# Side-chain changes in a minibinder against an algal homing endonuclease

The surface covered by this binder is a mostly helical patch, where aromatic and aliphatic side chains lie between acidic residues and neighbouring loops. It belongs to a LAGLIDADG domain-containing homing endonuclease protein from core chlorophytes.

Target sequence, possibly one domain of the protein: MIQPGEKIPQEVLEQLQEANKRFSKHKKFQLYLQDLRNIFKITPVAVSTESKLYLAGFIGGEGLLNVSAKKQDSAAMGLVLDPEFSITQHMNGVGTLYLALEVFQTGRLSYKAQSNATLVFRIDNRQSLQEKVLPYIRNYVFPYCSEALKIRVVQFQNLLNLFDQKAHLRFDSFTNEILPIWHAMRKQIGQSNQTLPDLISAQNYVRDFLKKKNNFKS

Starting minibinder, 94 residues: DDDDDDSSSDVFRLLRRALRLARRLSREYGDYDIFYNGLQGIAYAIAHGKLPPSRYDSFLNFLIREVRRHYPNNPDAAEKYIRLFRRFFRALRR

All structures and binding outcomes here came from computation, with none measured by experiment.

At the start, the binder's second helix lay against target Phe58, Glu62, Gly93, Pro143 and Tyr144, while its third helix met target Glu50, Leu53, Tyr54 and Asn92. Each design made one change to the best design so far and was compared with it.

## 1. Phenylalanine 62 to valine

Phe62, in the binder's third helix, rested against target Glu50, Ser51 and Tyr54. With valine there, predicted binding was reduced, and the change was dropped. Val62 still met Glu50 and Tyr54 but no longer reached Ser51. A short, branched side chain probably covered this surface less well than a broad ring.

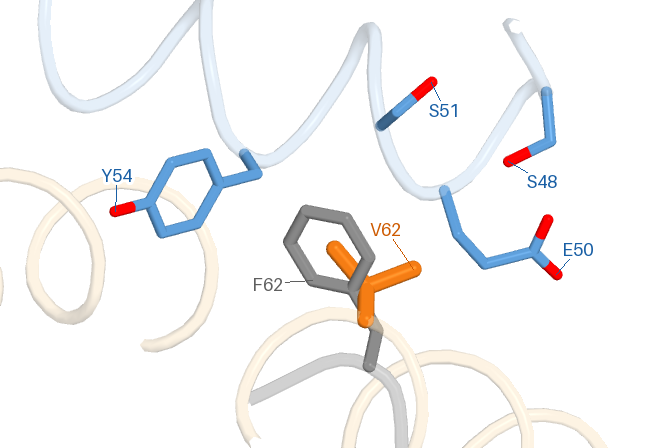
Phenylalanine 62 (gray) to valine (orange), with target Ser48, Glu50, Ser51 and Tyr54 in blue. Here and below, any dashes link polar atoms that lie close in one sampled model; a bond that most other predictions lack is treated as absent in the text.

## 2. Leucine 63 to alanine

The next binder residue, Leu63, also leaned on target Tyr54. Trimming it to alanine was predicted to be harmful, so leucine stayed. No reliable binding arrangement emerged. Leucine may have supplied hydrophobic cover for the tyrosine ring that a methyl group could not provide.

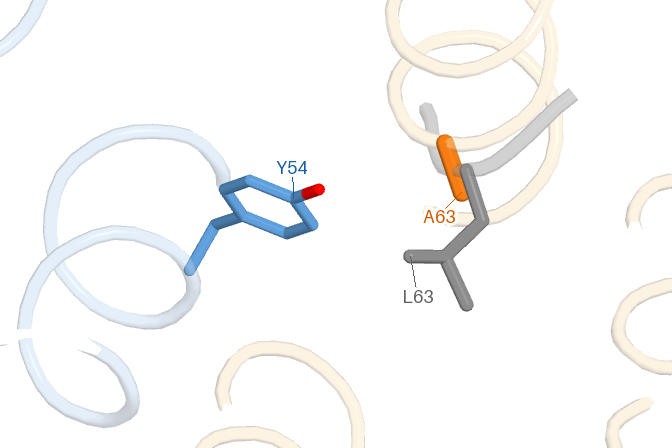
Leucine 63 to alanine, beside target Tyr54.

## 3. Glycine 41 to leucine

Gly41, in the binder's second helix, just grazed target Gly57. The leucine version came out behind in the prediction and was set aside. Its placement on the target was uncertain. Facing glycines let two helices approach closely, so a side chain here may have propped them apart.

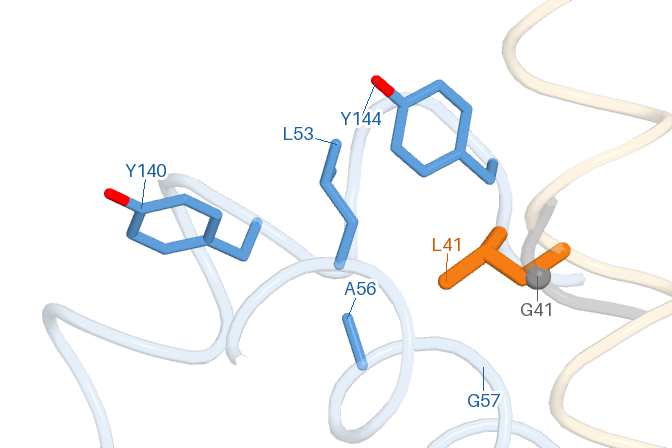
Glycine 41 to leucine, near target Leu53, Ala56, Gly57, Tyr140 and Tyr144.

## 4. Tyrosine 44 to isoleucine

Further along the second helix, binder Tyr44 lay against target Pro143 and Tyr144. Predicted binding was essentially unchanged with isoleucine, and tyrosine was retained. Ile44 kept the Tyr144 contact while losing Pro143, suggesting that neither an aromatic ring nor its reach to the proline was essential.

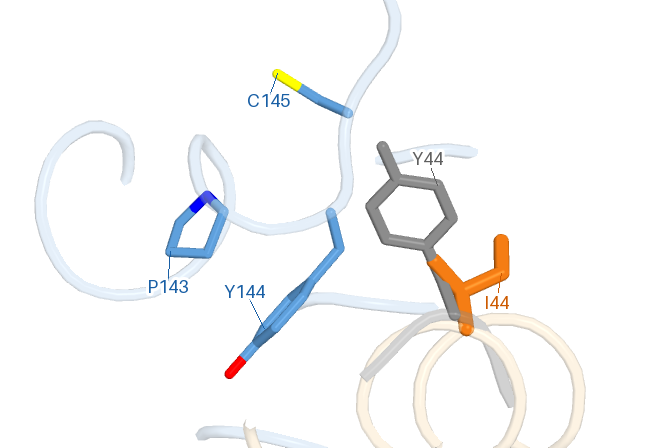
Tyrosine 44 to isoleucine, beside target Pro143, Tyr144 and Cys145.

## 5. Phenylalanine 62 to methionine

This design returned to the binder ring that covered target Glu50, Ser51 and Tyr54. Methionine was predicted to be severely damaging and was not kept. The model could not settle on a convincing complex. Since valine had also fallen short, hydrophobicity alone seemed insufficient, and the flat, rigid shape of phenylalanine probably mattered.

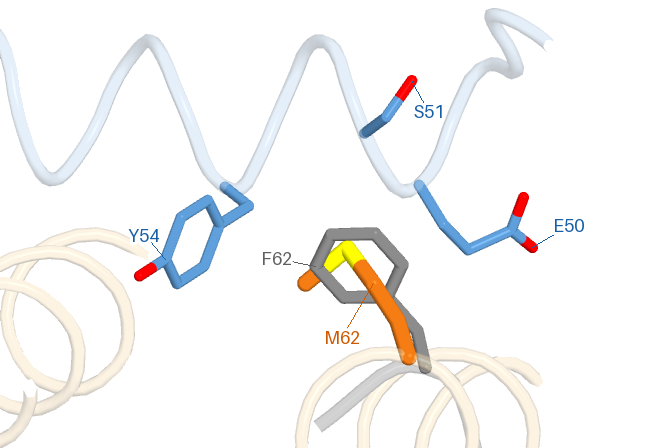
Phenylalanine 62 to methionine, with target Glu50, Ser51 and Tyr54.

## 6. Asparagine 37 to glutamine

Asn37, in the binder's second helix, touched target Phe58 and Glu62 and formed a hydrogen bond with the glutamate. Glutamine was predicted to be tolerated but offered no clear gain, so asparagine remained. Gln37 reproduced the same interactions, apparently because the site had room for the same amide on a longer stem.

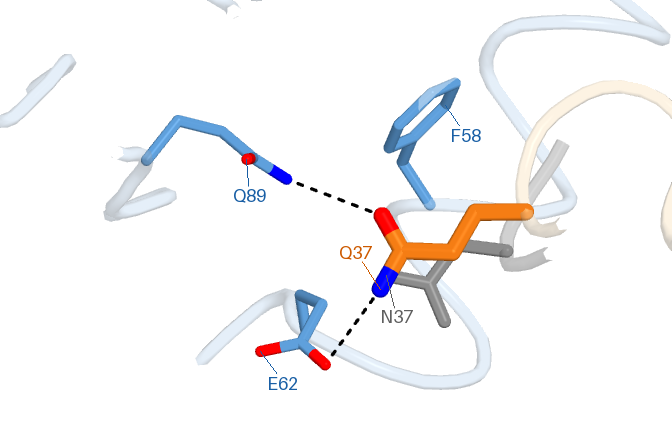
Asparagine 37 to glutamine, near target Phe58, Glu62 and Gln89.

## 7. Isoleucine 34 to leucine

Binder Ile34, early in the second helix, sat against target Phe58 and Gly93. Swapping it for leucine was predicted to be harmless, and the best design so far stood. Leu34 met the same partners, while binder Arg69 picked up target Val45. The site seemed to accept either branching pattern in a hydrophobic side chain of this size.

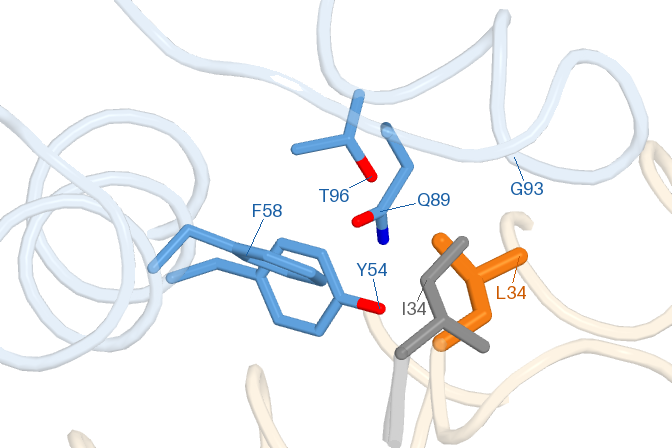
Isoleucine 34 to leucine, among target Tyr54, Phe58, Gln89, Gly93 and Thr96.

## 8. Phenylalanine 59 to alanine

Phe59, in the binder's third helix, pressed on target Glu50 and Leu53. With alanine, predicted binding was greatly improved, and this became the best design so far.

Ala59 itself only brushed Glu50, but other binder residues gained contacts: Ile42 with target Leu53 and Tyr54, and Leu51 with target Leu53. Binder Asn37 lost its hydrogen bond to target Glu62, and binder Arg55 no longer touched target Thr49. The ring had probably acted as a wedge, keeping nearby hydrophobic groups off the target helix. A residue can touch the target and still obstruct a better fit.

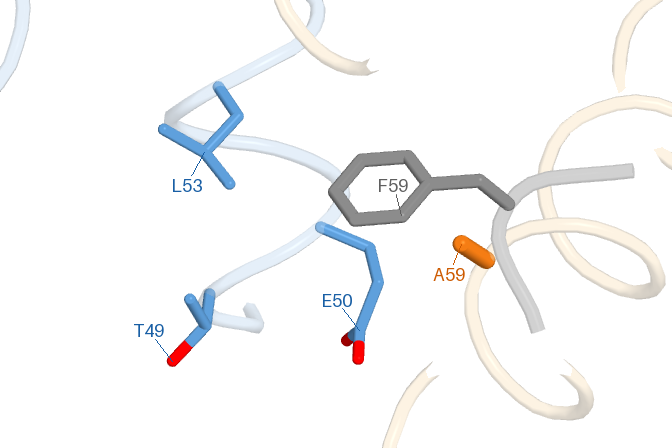
Phenylalanine 59 to alanine, facing target Thr49, Glu50 and Leu53.

## 9. Serine 58 to alanine

In the design carrying Ala59, the neighbouring binder residue Ser58 touched target Glu50. Alanine left predicted binding about unchanged and was not adopted. Ala58 kept that contact, and binder His70 met target Asn92. The serine hydroxyl appeared to contribute little.

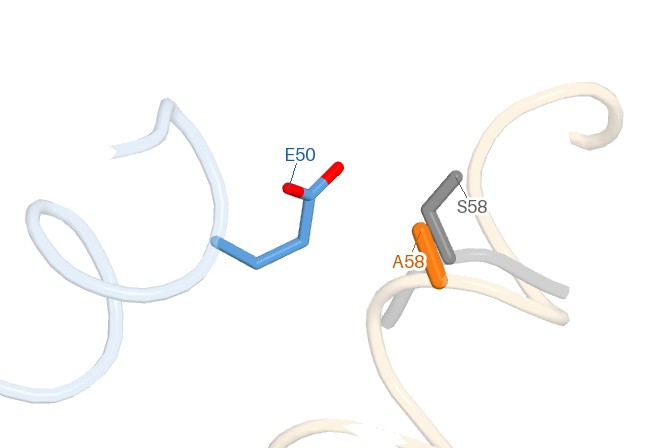
Serine 58 to alanine, beside target Glu50.

## 10. Alanine 59 to glutamate

Binder Ala59 made only a glancing contact with target Glu50. Predicted binding was weaker with glutamate, so alanine stayed.

The binder adopted a different pose, with Glu59 hydrogen-bonded to target Gln72 and Ser74 and to the backbone of Asp73 and Ser74, though close to the like charge of Asp73. The original site probably disfavoured a larger, negative side chain beside Glu50, and the new bonds did not make up for leaving it.

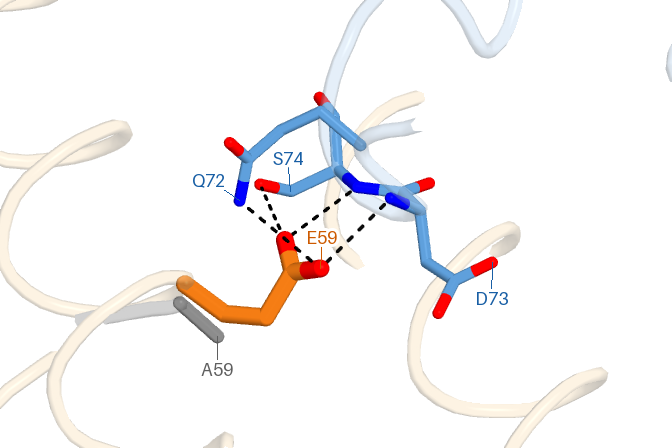
Alanine 59 to glutamate, with the old binder laid onto the new pose near target Gln72, Asp73 and Ser74.

## 11. Alanine 45 to arginine

Ala45, in the binder's second helix, contacted target Leu53 and Tyr144. Arginine was predicted to be tolerated, without enough benefit to be carried forward. Arg45 kept Leu53, gave up Tyr144 and hydrogen-bonded to the backbone of target Asn139. Binder Gln40 also bonded to the backbone of target Gly57. These gains may have been offset by the lost packing and the cost of ordering a flexible side chain.

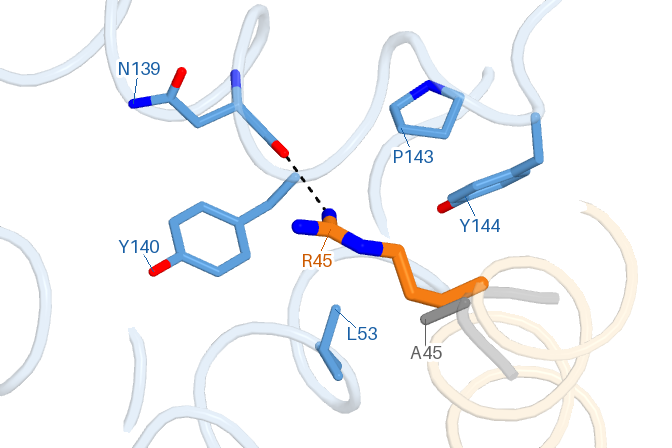
Alanine 45 to arginine, near target Leu53, Asn139, Tyr140, Pro143 and Tyr144.

## 12. Glycine 30 to glutamine

Gly30, in the loop before the binder's second helix, had no lasting contact with the target. The glutamine version came out ahead in the prediction and became the best design so far.

Gln30 reached target Pro4. Elsewhere, binder His48 met target Pro143 and hydrogen-bonded to its backbone, binder His70 touched target Asn92, and binder Ala45 lost target Tyr144. The benefit may have come from extending the interface, from making the loop less flexible, or from both.

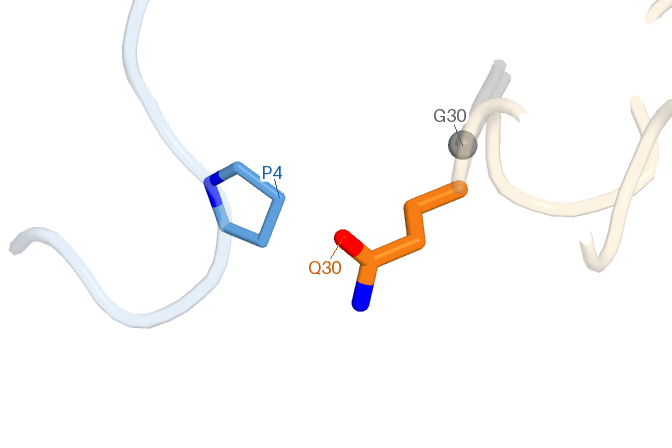
Glycine 30 to glutamine, beside target Pro4.

## 13. Serine 58 to alanine, with Gln30 present

Binder Ser58 still lay against target Glu50 when alanine was tried again. The change was predicted to be harmless, and serine remained. Ala58 preserved the contact, although binder His48 lost its interactions with target Pro143 and binder Phe62 drew away from Glu50. Neither the hydroxyl nor those contacts seemed decisive.

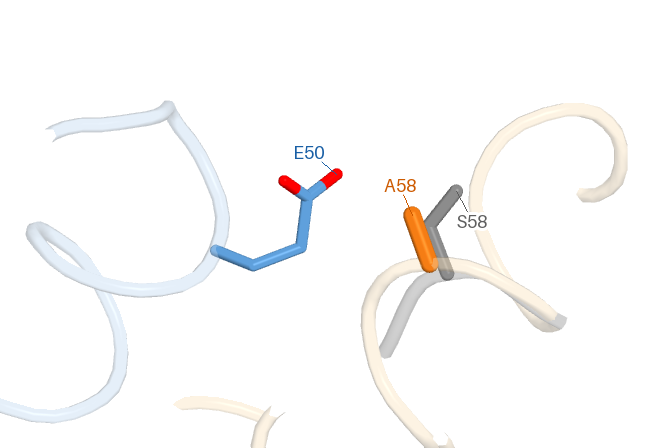
Serine 58 to alanine, with target Glu50.

## 14. Glutamine 40 to leucine

Gln40, in the binder's second helix, lightly touched target Gly57. Leucine reduced predicted binding and was discarded. Leu40 found no consistent partner, and binder Lys50 lost target Pro143. These small shifts did not clearly explain the result, though a polar amide may suit a spot beside exposed backbone better than a hydrocarbon does.

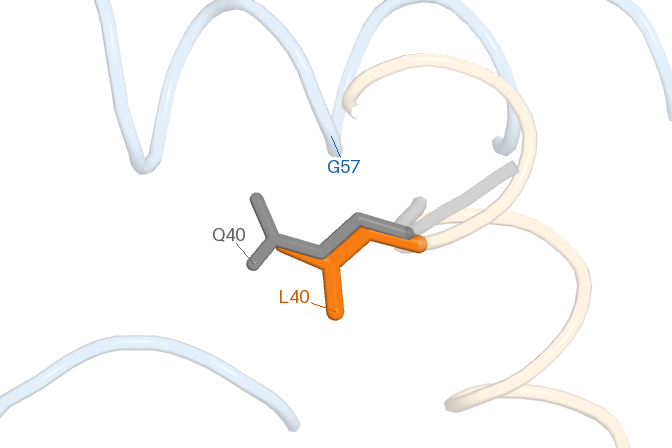
Glutamine 40 to leucine, near target Gly57.

## 15. Glycine 38 to leucine

Binder Gly38, in the second helix, skimmed target Tyr54 and Phe58. Predicted binding was much weaker with leucine, and glycine was kept. No dependable docked structure was obtained. The light contact of the glycine probably reflected a tight space against the aromatic rings, with no cavity for leucine to fill.

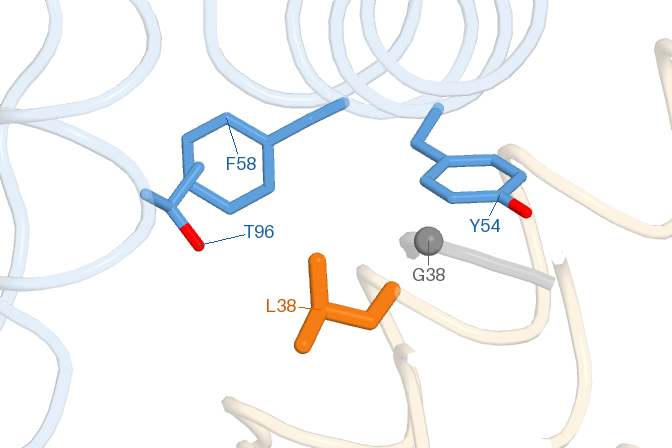
Glycine 38 to leucine, facing target Tyr54, Phe58 and Thr96.

## 16. Tyrosine 44 to arginine

By this stage, binder Tyr44 rested only on target Tyr144. Arginine was predicted to be advantageous and joined Ala59 and Gln30 in the best design so far.

Arg44 retained the Tyr144 contact and added a hydrogen bond to the backbone of target Ala56. Binder Lys50 moved from target Pro143 to Tyr144, while binder His48 released Pro143. Tyrosine, isoleucine and arginine could all lie against Tyr144, so arginine's edge probably came from also reaching the backbone with a hydrogen-bond donor.

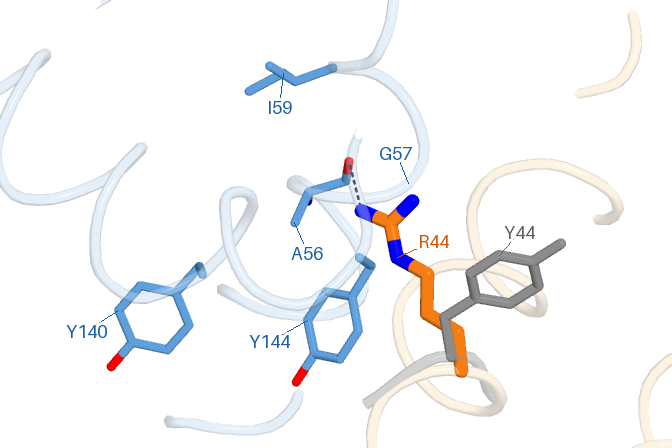
Tyrosine 44 to arginine, among target Ala56, Gly57, Ile59, Tyr140 and Tyr144.

## 17. Alanine 45 to tryptophan

Binder Ala45, now next to Arg44, touched target Leu53. Tryptophan came out behind in the prediction, so alanine remained.

Trp45 spread over target Leu53, Asn139, Tyr140, Pro143 and Tyr144 and hydrogen-bonded to the Tyr140 backbone. However, binder Arg44 lost its bond to target Ala56, and binder Lys50 lost Tyr144. Flexible arginine had been accommodated here earlier, so the rigid bulk of tryptophan may have displaced more useful interactions than it made.

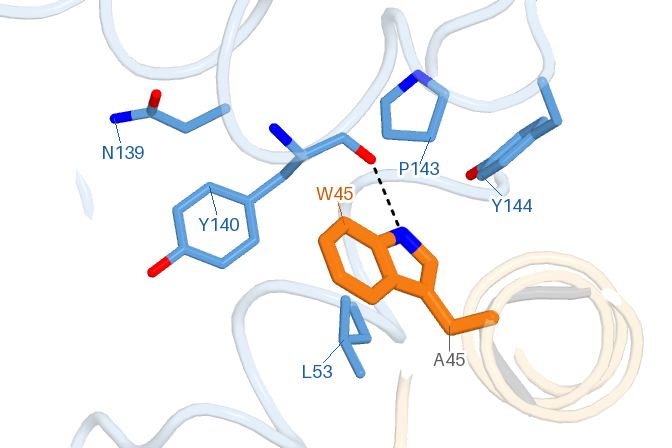
Alanine 45 to tryptophan, against target Leu53, Asn139, Tyr140, Pro143 and Tyr144.

## 18. Glycine 38 to asparagine

Binder Gly38 still sat in faint contact with target Tyr54 and Phe58. Asparagine was predicted to be very harmful and was rejected. As with leucine, the binder had no well-defined position on the target. That polar and nonpolar replacements both fared so poorly pointed to lack of space as the likely cause.

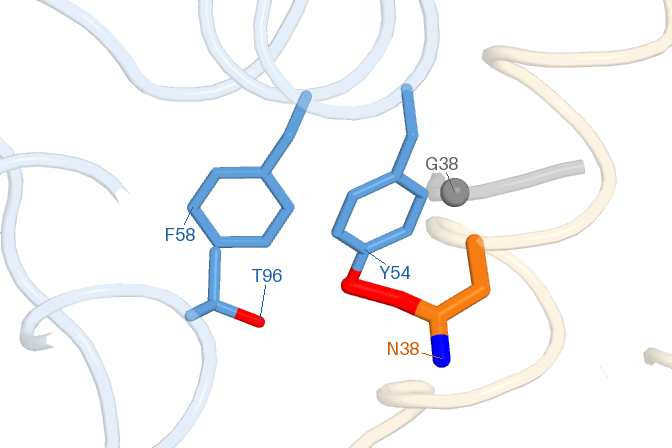
Glycine 38 to asparagine, facing target Tyr54, Phe58 and Thr96.

## The resulting binder

Design 16 was the best overall, combining phenylalanine 59 to alanine, glycine 30 to glutamine and tyrosine 44 to arginine. Its predicted binding was much stronger than that of the starting design, and its interface was modelled with confidence.

Final sequence: DDDDDDSSSDVFRLLRRALRLARRLSREYQDYDIFYNGLQGIARAIAHGKLPPSRYDSALNFLIREVRRHYPNNPDAAEKYIRLFRRFFRALRR

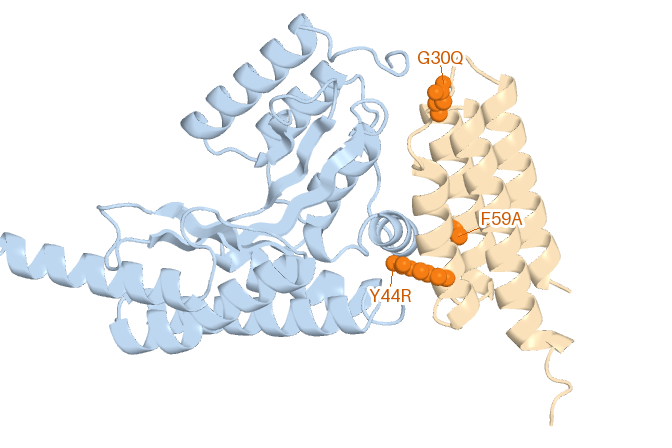
The whole final complex, with the target in pale blue, the binder in pale orange and the side chains that differ from the start as orange spheres.

## What this target wants from a binder

The predictions favored close hydrophobic packing around target Leu53 and Tyr54, supplied by binder Ile42, Ala45, Leu51, Phe62 and Leu63. Position 62 did best with its aromatic ring and position 63 with leucine's bulk. That fit seemed to depend on leaving room nearby, with alanine at binder position 59 and glycine at 38 and 41.

Around this core, the predictions favored longer polar side chains on the binder: Arg44 reaching the target Ala56 backbone and Tyr144, Gln30 reaching target Pro4, and glutamine over leucine at position 40. Binder Arg55 formed a salt bridge with target Glu50, though its importance was not tested. Binder positions 34, 37 and 58 accepted conservative changes.

The choices to avoid, according to the predictions, were added side chains at binder positions 38 and 41, phenylalanine or glutamate at 59, tryptophan at 45, and smaller or more flexible replacements in the packing at 62 and 63.